Substitutions in a nanobody against an NlpC/P60 domain-containing protein

The target is an NlpC/P60 domain-containing protein from Actinomycetota, and the binder is a nanobody.

Target sequence, numbered sequentially from its first residue: MQQPEVVPPGQRAAHIALRAVGVPYRWGGESPESGFDCSGLVRWAYGRIGIDLPHSSYALYGEGRRVAESRLESGDVLFFEGLGHVGLYLGRGRMVHAPQSGRSVEVVHLGIGSLGYGGQLIGARRFAPT

Starting nanobody sequence, numbered the same way: QVQLVESGGGLVQAGGTLKLSCAASGSLSSSSEVAWYRQAPGKQRELVASIFRDGETLYADSVKGRFTISKDNAENTLYLRMNSLKPEDTAVYYCKADVLVRGVFLNYWGQGTQVTVSS

Predicted complex (target, then binder):
């Protein structure tokens, strides 16, 4: 009998979000068909694994377990821009996010100038079950 | 435990149609996601289509409009209907089921079925 691969829930949510790379940003969007805003991508990815999250970056910040920057894991939700922006951590200093109108879901490196996302990390939250 | 067995692959002319089946030994209705992946020689395994537990489907851009994923929970079988086949669809096709167990996902894979599309 073939042994299954074991995947932590946060890692699975992050991998699902990666499937959305190239989907256009749409304010209020929460599906690949309608497009995504930043919290809509997070809600959609976690919804695929049965975790129902609010479509609001501010509400997301008030939920989940707080995570220190030194302990980030794949699937953690990262907050920026006074809680006005969120993305999903991929590990190794990368995140997937829906950035803004006129752009599409993309992967960026955190804290890297013109080639990366330069916003200051406000905090992180973990929504996957322990 | 879930065992997955694919069938229905074969050699077909470009423009042709095939229907793949994946028989499961465990319940597909309890799976978080059931999916078809494919791997061409020398390439990474890629998602073709998936169905989540809530019924939402996803398709790779390269197959949208040509392939249809479906499942029959009573027969415990996942299907992939492939129309308008192209030589670039040539690959081994794998069935996958993801099941949440004790806080982690377990990914079960089938053995694969070869699809070859001649030009």
């Amino acid at each position: 009998m073939q042994q299954p691969e074991v995947v932590p829930p946060g890692q699975r949510a992050a991998h699902i979000a990666l499937r959305a790379v190239g989907v256009p940003y749409r304010w209020g969007g929460e599906s690949p068909e309608s497009g995504f805003d930043c919290s809509g991508l997070v809600r959609w990815a976690y919804g695929r694994i049965g975790i129902d999250l609010p479509h609001s970056s501010y509400a997301l910040y008030g939920e989940g377990r707080r995570v220190a920057e030194s302990r980030l894991e794949s699937g953690d939700v990262l907050f920026f821009e006074g809680l006005g922006h969120v993305g999903l951590y991929l590990g190794r200093g990368r995140m997937v996010h829906a950035p803004q109108s006129g752009r599409s879901v993309e992967v960026v490196h955190l804290g890297i100038g013109s080639l990366g996302y330069g916003g200051q990390l406000i905090g992180a939250r973990r929504f996957a079950p322990t | 435990q879930v065992q997955l067995v694919e069938s229905g692959g074969g050699l077909v002319q470009a423009g042709g149609t095939l229907k793949l089946s994946c028989a499961a030994s465990g319940s597909l209705s309890s799976s978080s996601e059931v999916a078809w992946y494919r791997q061409a020689p020398g390439k990474q395994r890629e998602l073709v289509a998936s169905i989540f537990r809530d019924g939402e489907t996803l398709y790779a851009d390269s197959v949208k409009g040509r392939f249809t994923i479906s499942k029959d929970n009573a027969e415990n079988t996942l299907y992939l209907r492939m129309n308008s086949l192209k030589p670039e669809d040539t690959a081994v096709y794998y069935c996958k089921a993801d099941v949440l167990v004790r806080g982690v996902f377990l990914n079960y894979w089938g053995q694969g079925t070869q699809v070859t599309v001649s030009s």

Every structure and every binding outcome described here comes from a structure prediction model; none has been measured in an assay.

The first round makes the substitution N107H in CDR3 of the starting nanobody, which serves as the baseline. N107 forms a backbone-to-backbone hydrogen bond with the target's E5. The change is predicted to diminish binding, so N107 stays. H107 keeps that hydrogen bond and adds contact with the target's V7, so the contacts do not explain the loss; the bulkier ring may simply suit this spot less well.

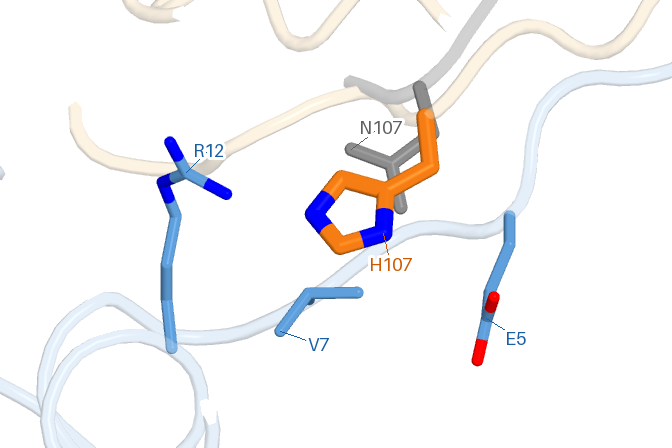
Close-up of N107H with the target's E5, V7 and R12; the old side chain is gray, the new one orange and the target's residues blue. These views use one predicted model apiece and draw its polar contacts as dashes; the text follows the consensus of the predictions, so the two can differ.

The second round tests F105W, also in CDR3. F105 lies against the target's P9, R12 and I49, while its backbone hydrogen-bonds with the backbone of V7. Tryptophan keeps the aromatic character but is larger. The substitution is predicted to diminish binding sharply, and the baseline is unchanged. The model settles on no reliable placement for W105, so its contacts cannot be read; the extra bulk may be more than this site accommodates.

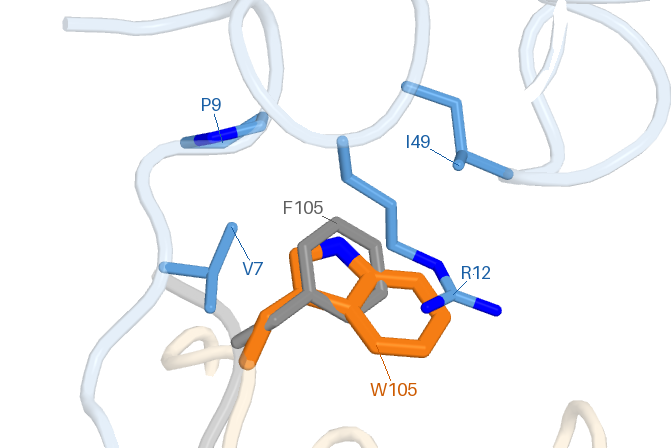
Close-up of F105W with the target's V7, P9, R12 and I49.

The third round combines E33P in CDR1 with L106D in CDR3. E33 forms salt bridges with the target's R12 and R19, and L106 rests on the target's P4 and V6. Together the substitutions are predicted to diminish binding sharply, and neither is kept. No dependable pose emerges. One change removes a negative charge facing two arginines and the other puts a charge beside nonpolar residues, so either could plausibly contribute, but the pair cannot be separated.

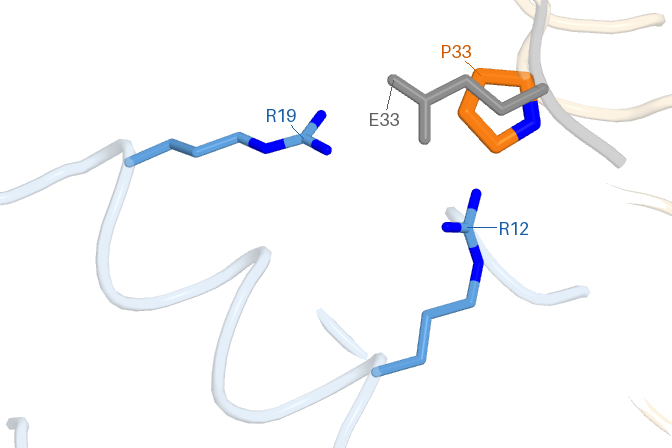
Close-up of E33P, laid onto the earlier design's pose, with the target's R12 and R19.

The fourth round pairs E33V with F105L. The baseline still has E33 bridging to R12 and R19 of the target, and F105 against P9, R12 and I49. Binding is again predicted to diminish sharply, and the baseline stands. The new residues have no trustworthy position at the interface. Valine cannot replace the charge of E33, and leucine lacks the aromatic ring of F105; which matters more is left open.

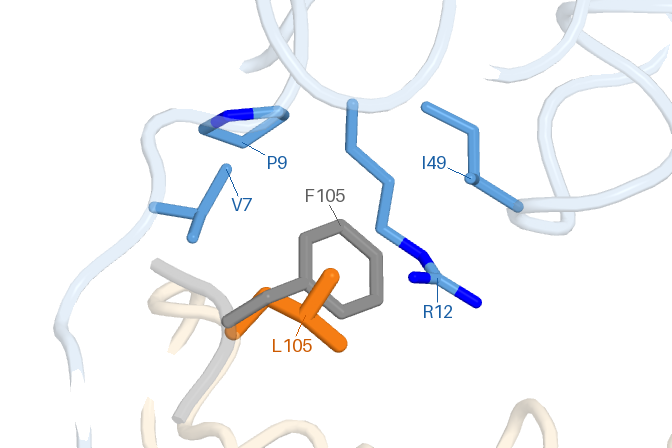
Close-up of F105L, laid onto the earlier design's pose, with the target's V7, P9, R12 and I49.

In the fifth round, D54V and E56F change two acidic residues of CDR2. Both form salt bridges with the target's R48, and E56 also hydrogen-bonds to the target's W44. The double substitution is predicted to diminish binding by a large margin and is dropped. The model gives no pose firm enough to show new contacts. A likely reason is that the two changes together strip away the negative charge facing R48.

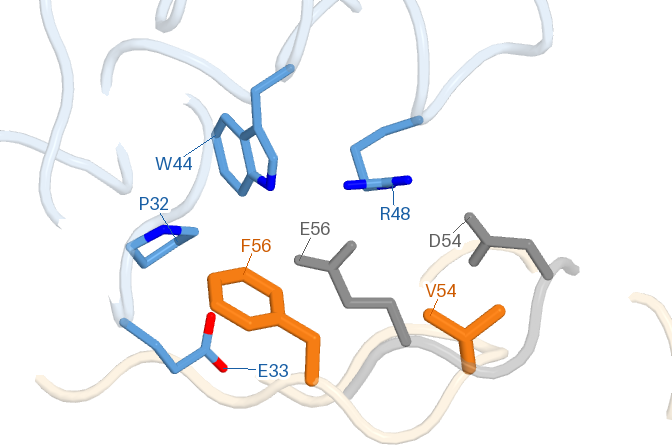
Close-up of E56F and D54V with the target's P32, E33, W44 and R48.

The sixth round returns to position 105 with F105Y, which adds a hydroxyl group to the ring. F105 still has its backbone bond with V7 and its contacts with P9, R12 and I49 of the target. Here the substitution is predicted to diminish binding, and phenylalanine remains. Yet Y105 preserves all those contacts and gains a hydrogen bond to the backbone of I49, while the binder's F52 newly touches the target's I16. The contacts therefore offer no explanation for the loss.

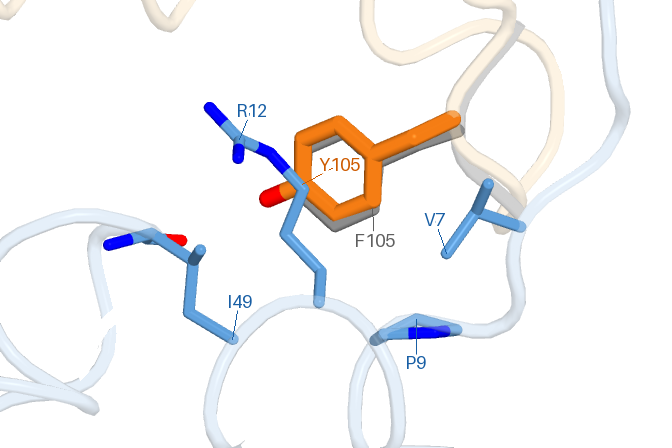
Close-up of F105Y with the target's V7, P9, R12 and I49.

The seventh round introduces S50R in CDR2. S50 is a small, neutral residue that only grazes the target's R19. Its replacement is predicted to diminish binding sharply, leaving the baseline as it was. R50 has no reliable pose, but a second positive charge near R19 would be expected to repel it.

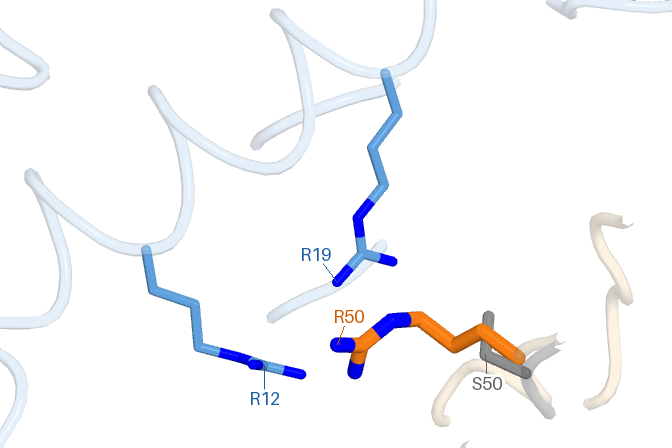
Close-up of S50R, laid onto the earlier design's pose, with the target's R12 and R19.

The eighth round makes E56D alone. E56 touches R48 of the target, pairs with its charge and hydrogen-bonds to W44. Aspartate carries the same charge on a shorter side chain. This small change is predicted to diminish binding sharply, so E56 is retained. The model finds no settled placement for D56. Since the charge is conserved, the shorter reach is the likelier cause in this design.

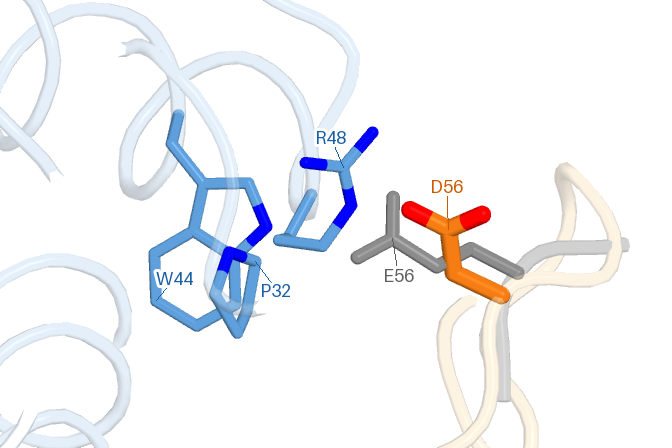
Close-up of E56D with the target's P32, W44 and R48.

The ninth round substitutes D98T in CDR3. D98 lies against the target's R12 and forms a salt bridge with it; threonine is polar but uncharged. The substitution is predicted to boost binding, and T98 enters the baseline. T98 still touches R12 but gives up the salt bridge. With E33 already pairing with R12, the second acid may have been dispensable, though the contacts do not show where the gain comes from.

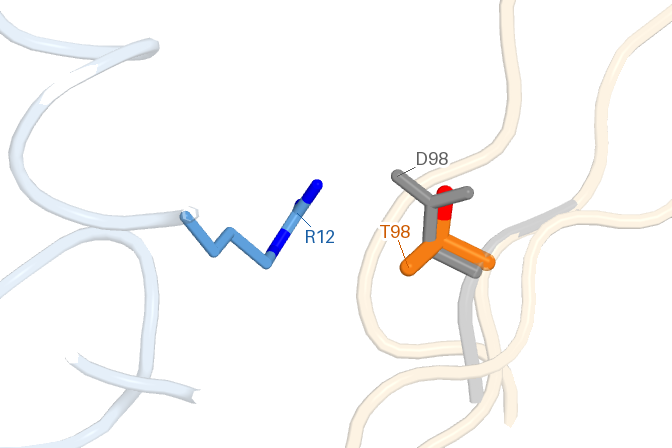
Close-up of D98T with the target's R12.

The tenth round adds L58F in CDR2 and F105Y in CDR3 to the T98 design. In this baseline L58 touches the target's R19, and F105 has its backbone bond with V7 and contacts with V7, P9, R12 and I49. The pair is predicted to boost binding, and both substitutions are carried forward. F58 keeps R19 and reaches the target's P32, perhaps because its ring is larger, while Y105 holds the same contacts as F105. The binder's K96 also no longer sits close to the like-charged R19. The gain belongs to the pair, since neither change is tested alone in this design.

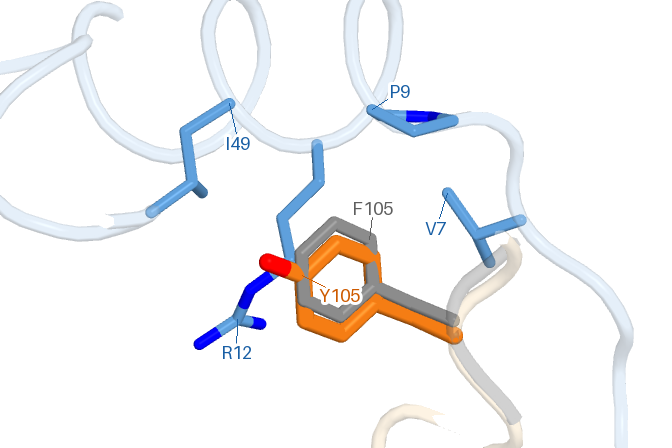
Close-up of F105Y with the target's V7, P9, R12 and I49.

The eleventh round applies Y105L and L106P, side by side in CDR3. Y105 contacts V7, P9, R12 and I49 of the target, and L106 covers P4 and V6. The combination is predicted to diminish binding sharply, and the baseline keeps both residues. No clear pose results. Losing the aromatic ring at 105 may contribute, but the proline beside it prevents a separate verdict.

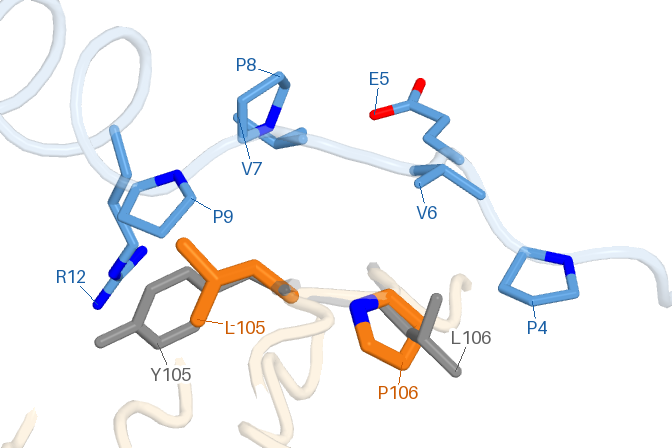
Close-up of Y105L and L106P, laid onto the earlier design's pose, with the target's P4, E5, V6, V7, P8, P9 and R12.

The twelfth round brings back E56D, now together with G103P in CDR3. E56 holds R48 through charge and contact and W44 through a hydrogen bond, whereas G103 scarcely meets the target's P9. This pair is predicted to boost binding, and D56 and P103 join the baseline. D56 retains the salt bridge with R48 but loses the bond to W44; P103 gains contact with the target's T130. That new contact may help offset the loss, although the two effects are not isolated.

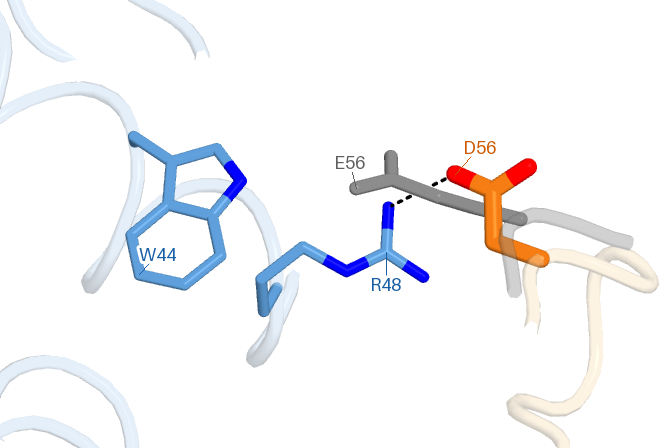
Close-up of E56D with the target's W44 and R48.

The thirteenth round combines D54Y and N107L. D54 forms a salt bridge with R48 of the target. N107 now touches E5 and hydrogen-bonds to it through its side chain as well as its backbone. The double change is predicted to diminish binding sharply and is discarded. Y54 finds no lasting contact, while L107 keeps the backbone bond and touches E5 and V7. New contacts appear elsewhere, from S32 to R12 and from F58 to P32 and W44, but they do not compensate. Loss of the charge at 54 and of the polar group at 107 are both plausible causes.

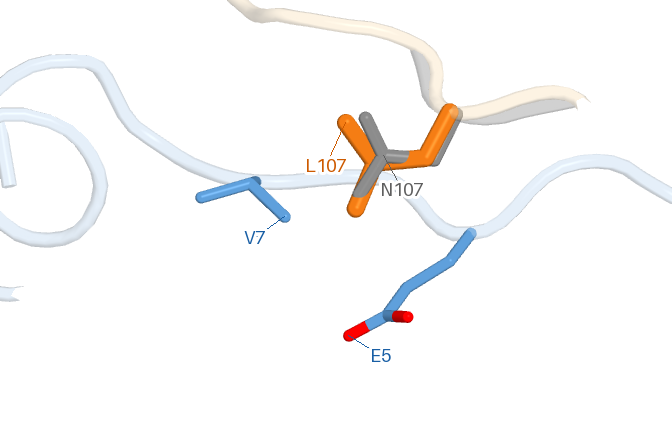
Close-up of N107L with the target's E5 and V7.

The fourteenth round makes F58M and Y105F together. F58 touches the target's R19; Y105 contacts P9, R12 and I49 and keeps its backbone bond with V7. Predicted binding is essentially unchanged, so the baseline is not replaced. M58 touches both R19 and W44, and F105 reproduces the contacts of Y105. The similar contacts fit the similar outcome, though opposing effects could also cancel.

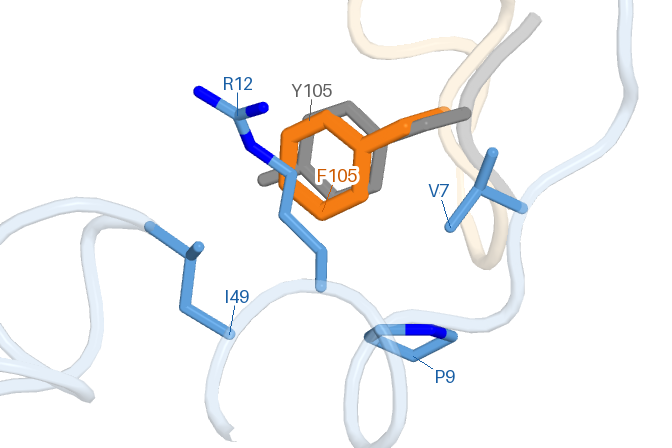
Close-up of Y105F with the target's V7, P9, R12 and I49.

The fifteenth round joins S50D in CDR2 to V104A in CDR3. S50 hardly meets the target's R19, and V104 lies against its V6. The pair is predicted to diminish binding sharply, and neither is adopted. The model offers no firm pose. Alanine's smaller side chain may cover V6 less well, but S50D could equally be responsible, even though its charge is opposite to that of R19.

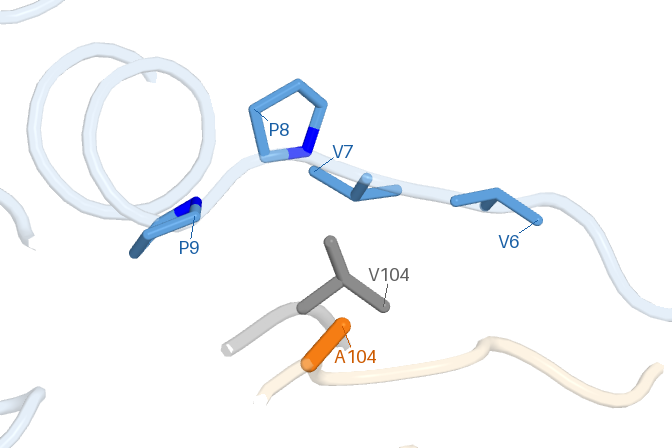
Close-up of V104A, laid onto the earlier design's pose, with the target's V6, V7, P8 and P9.

The sixteenth round sets S32Y in CDR1 beside P103G in CDR3. S32 comes only marginally near the target's R12, and P103 contacts T130. Together they are predicted to diminish binding sharply, and the baseline stays in place. Y32 does little more than brush I49, while G103 loses T130 and returns to a faint approach to P9. The lost proline contact may matter, but the bulkier residue at 32 could share the blame.

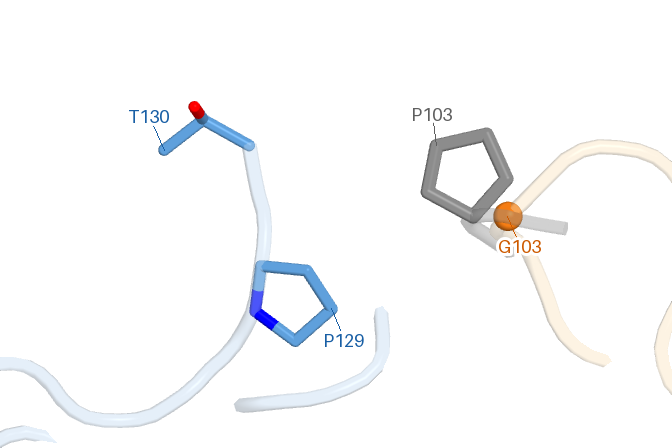
Close-up of P103G with the target's P129 and T130.

The best design overall is thus the one set in the twelfth round. It carries E56D + L58F + D98T + G103P + F105Y and is predicted to bind far better than the starting nanobody.

Sequence of the best design: QVQLVESGGGLVQAGGTLKLSCAASGSLSSSSEVAWYRQAPGKQRELVASIFRDGDTFYADSVKGRFTISKDNAENTLYLRMNSLKPEDTAVYYCKATVLVRPVYLNYWGQGTQVTVSS

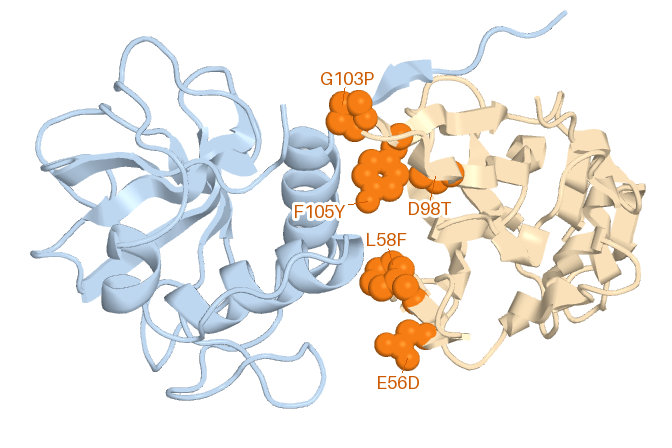
The whole complex of the best design, with the target pale blue, the binder pale orange and the side chains that differ from the start shown as orange spheres.

For this target, the predictions favor a binder that sets negative charge against its arginines and a mostly nonpolar CDR3 along its V6, P4 and P9. E33 faces R12 and R19, while D54 and residue 56 face R48. Every replacement that removes these acids fares much worse, though always alongside another change. At 56, aspartate fails alone in the starting design but is accepted later with P103, so its value depends on context. An acid is not needed everywhere: at 98, threonine is favored over aspartate, the clearest single gain.

Position 105 calls for a phenylalanine or tyrosine ring in contact with P9, R12 and I49. Tryptophan fares badly, as does leucine in both its pairings, and the choice between phenylalanine and tyrosine shifts with the surrounding design. V104 and L106 supply nonpolar contact with V6, and L106 also reaches P4; their replacements fail only in combinations, so their individual weight remains uncertain. Asparagine is the best residue tried at 107, beside E5. Phenylalanine at 58 and proline at 103 belong to improved designs, but neither is proven alone. Near R19, position 50 is best left as a small, neutral serine: arginine there is predicted to be harmful, and aspartate does no better in its one paired test.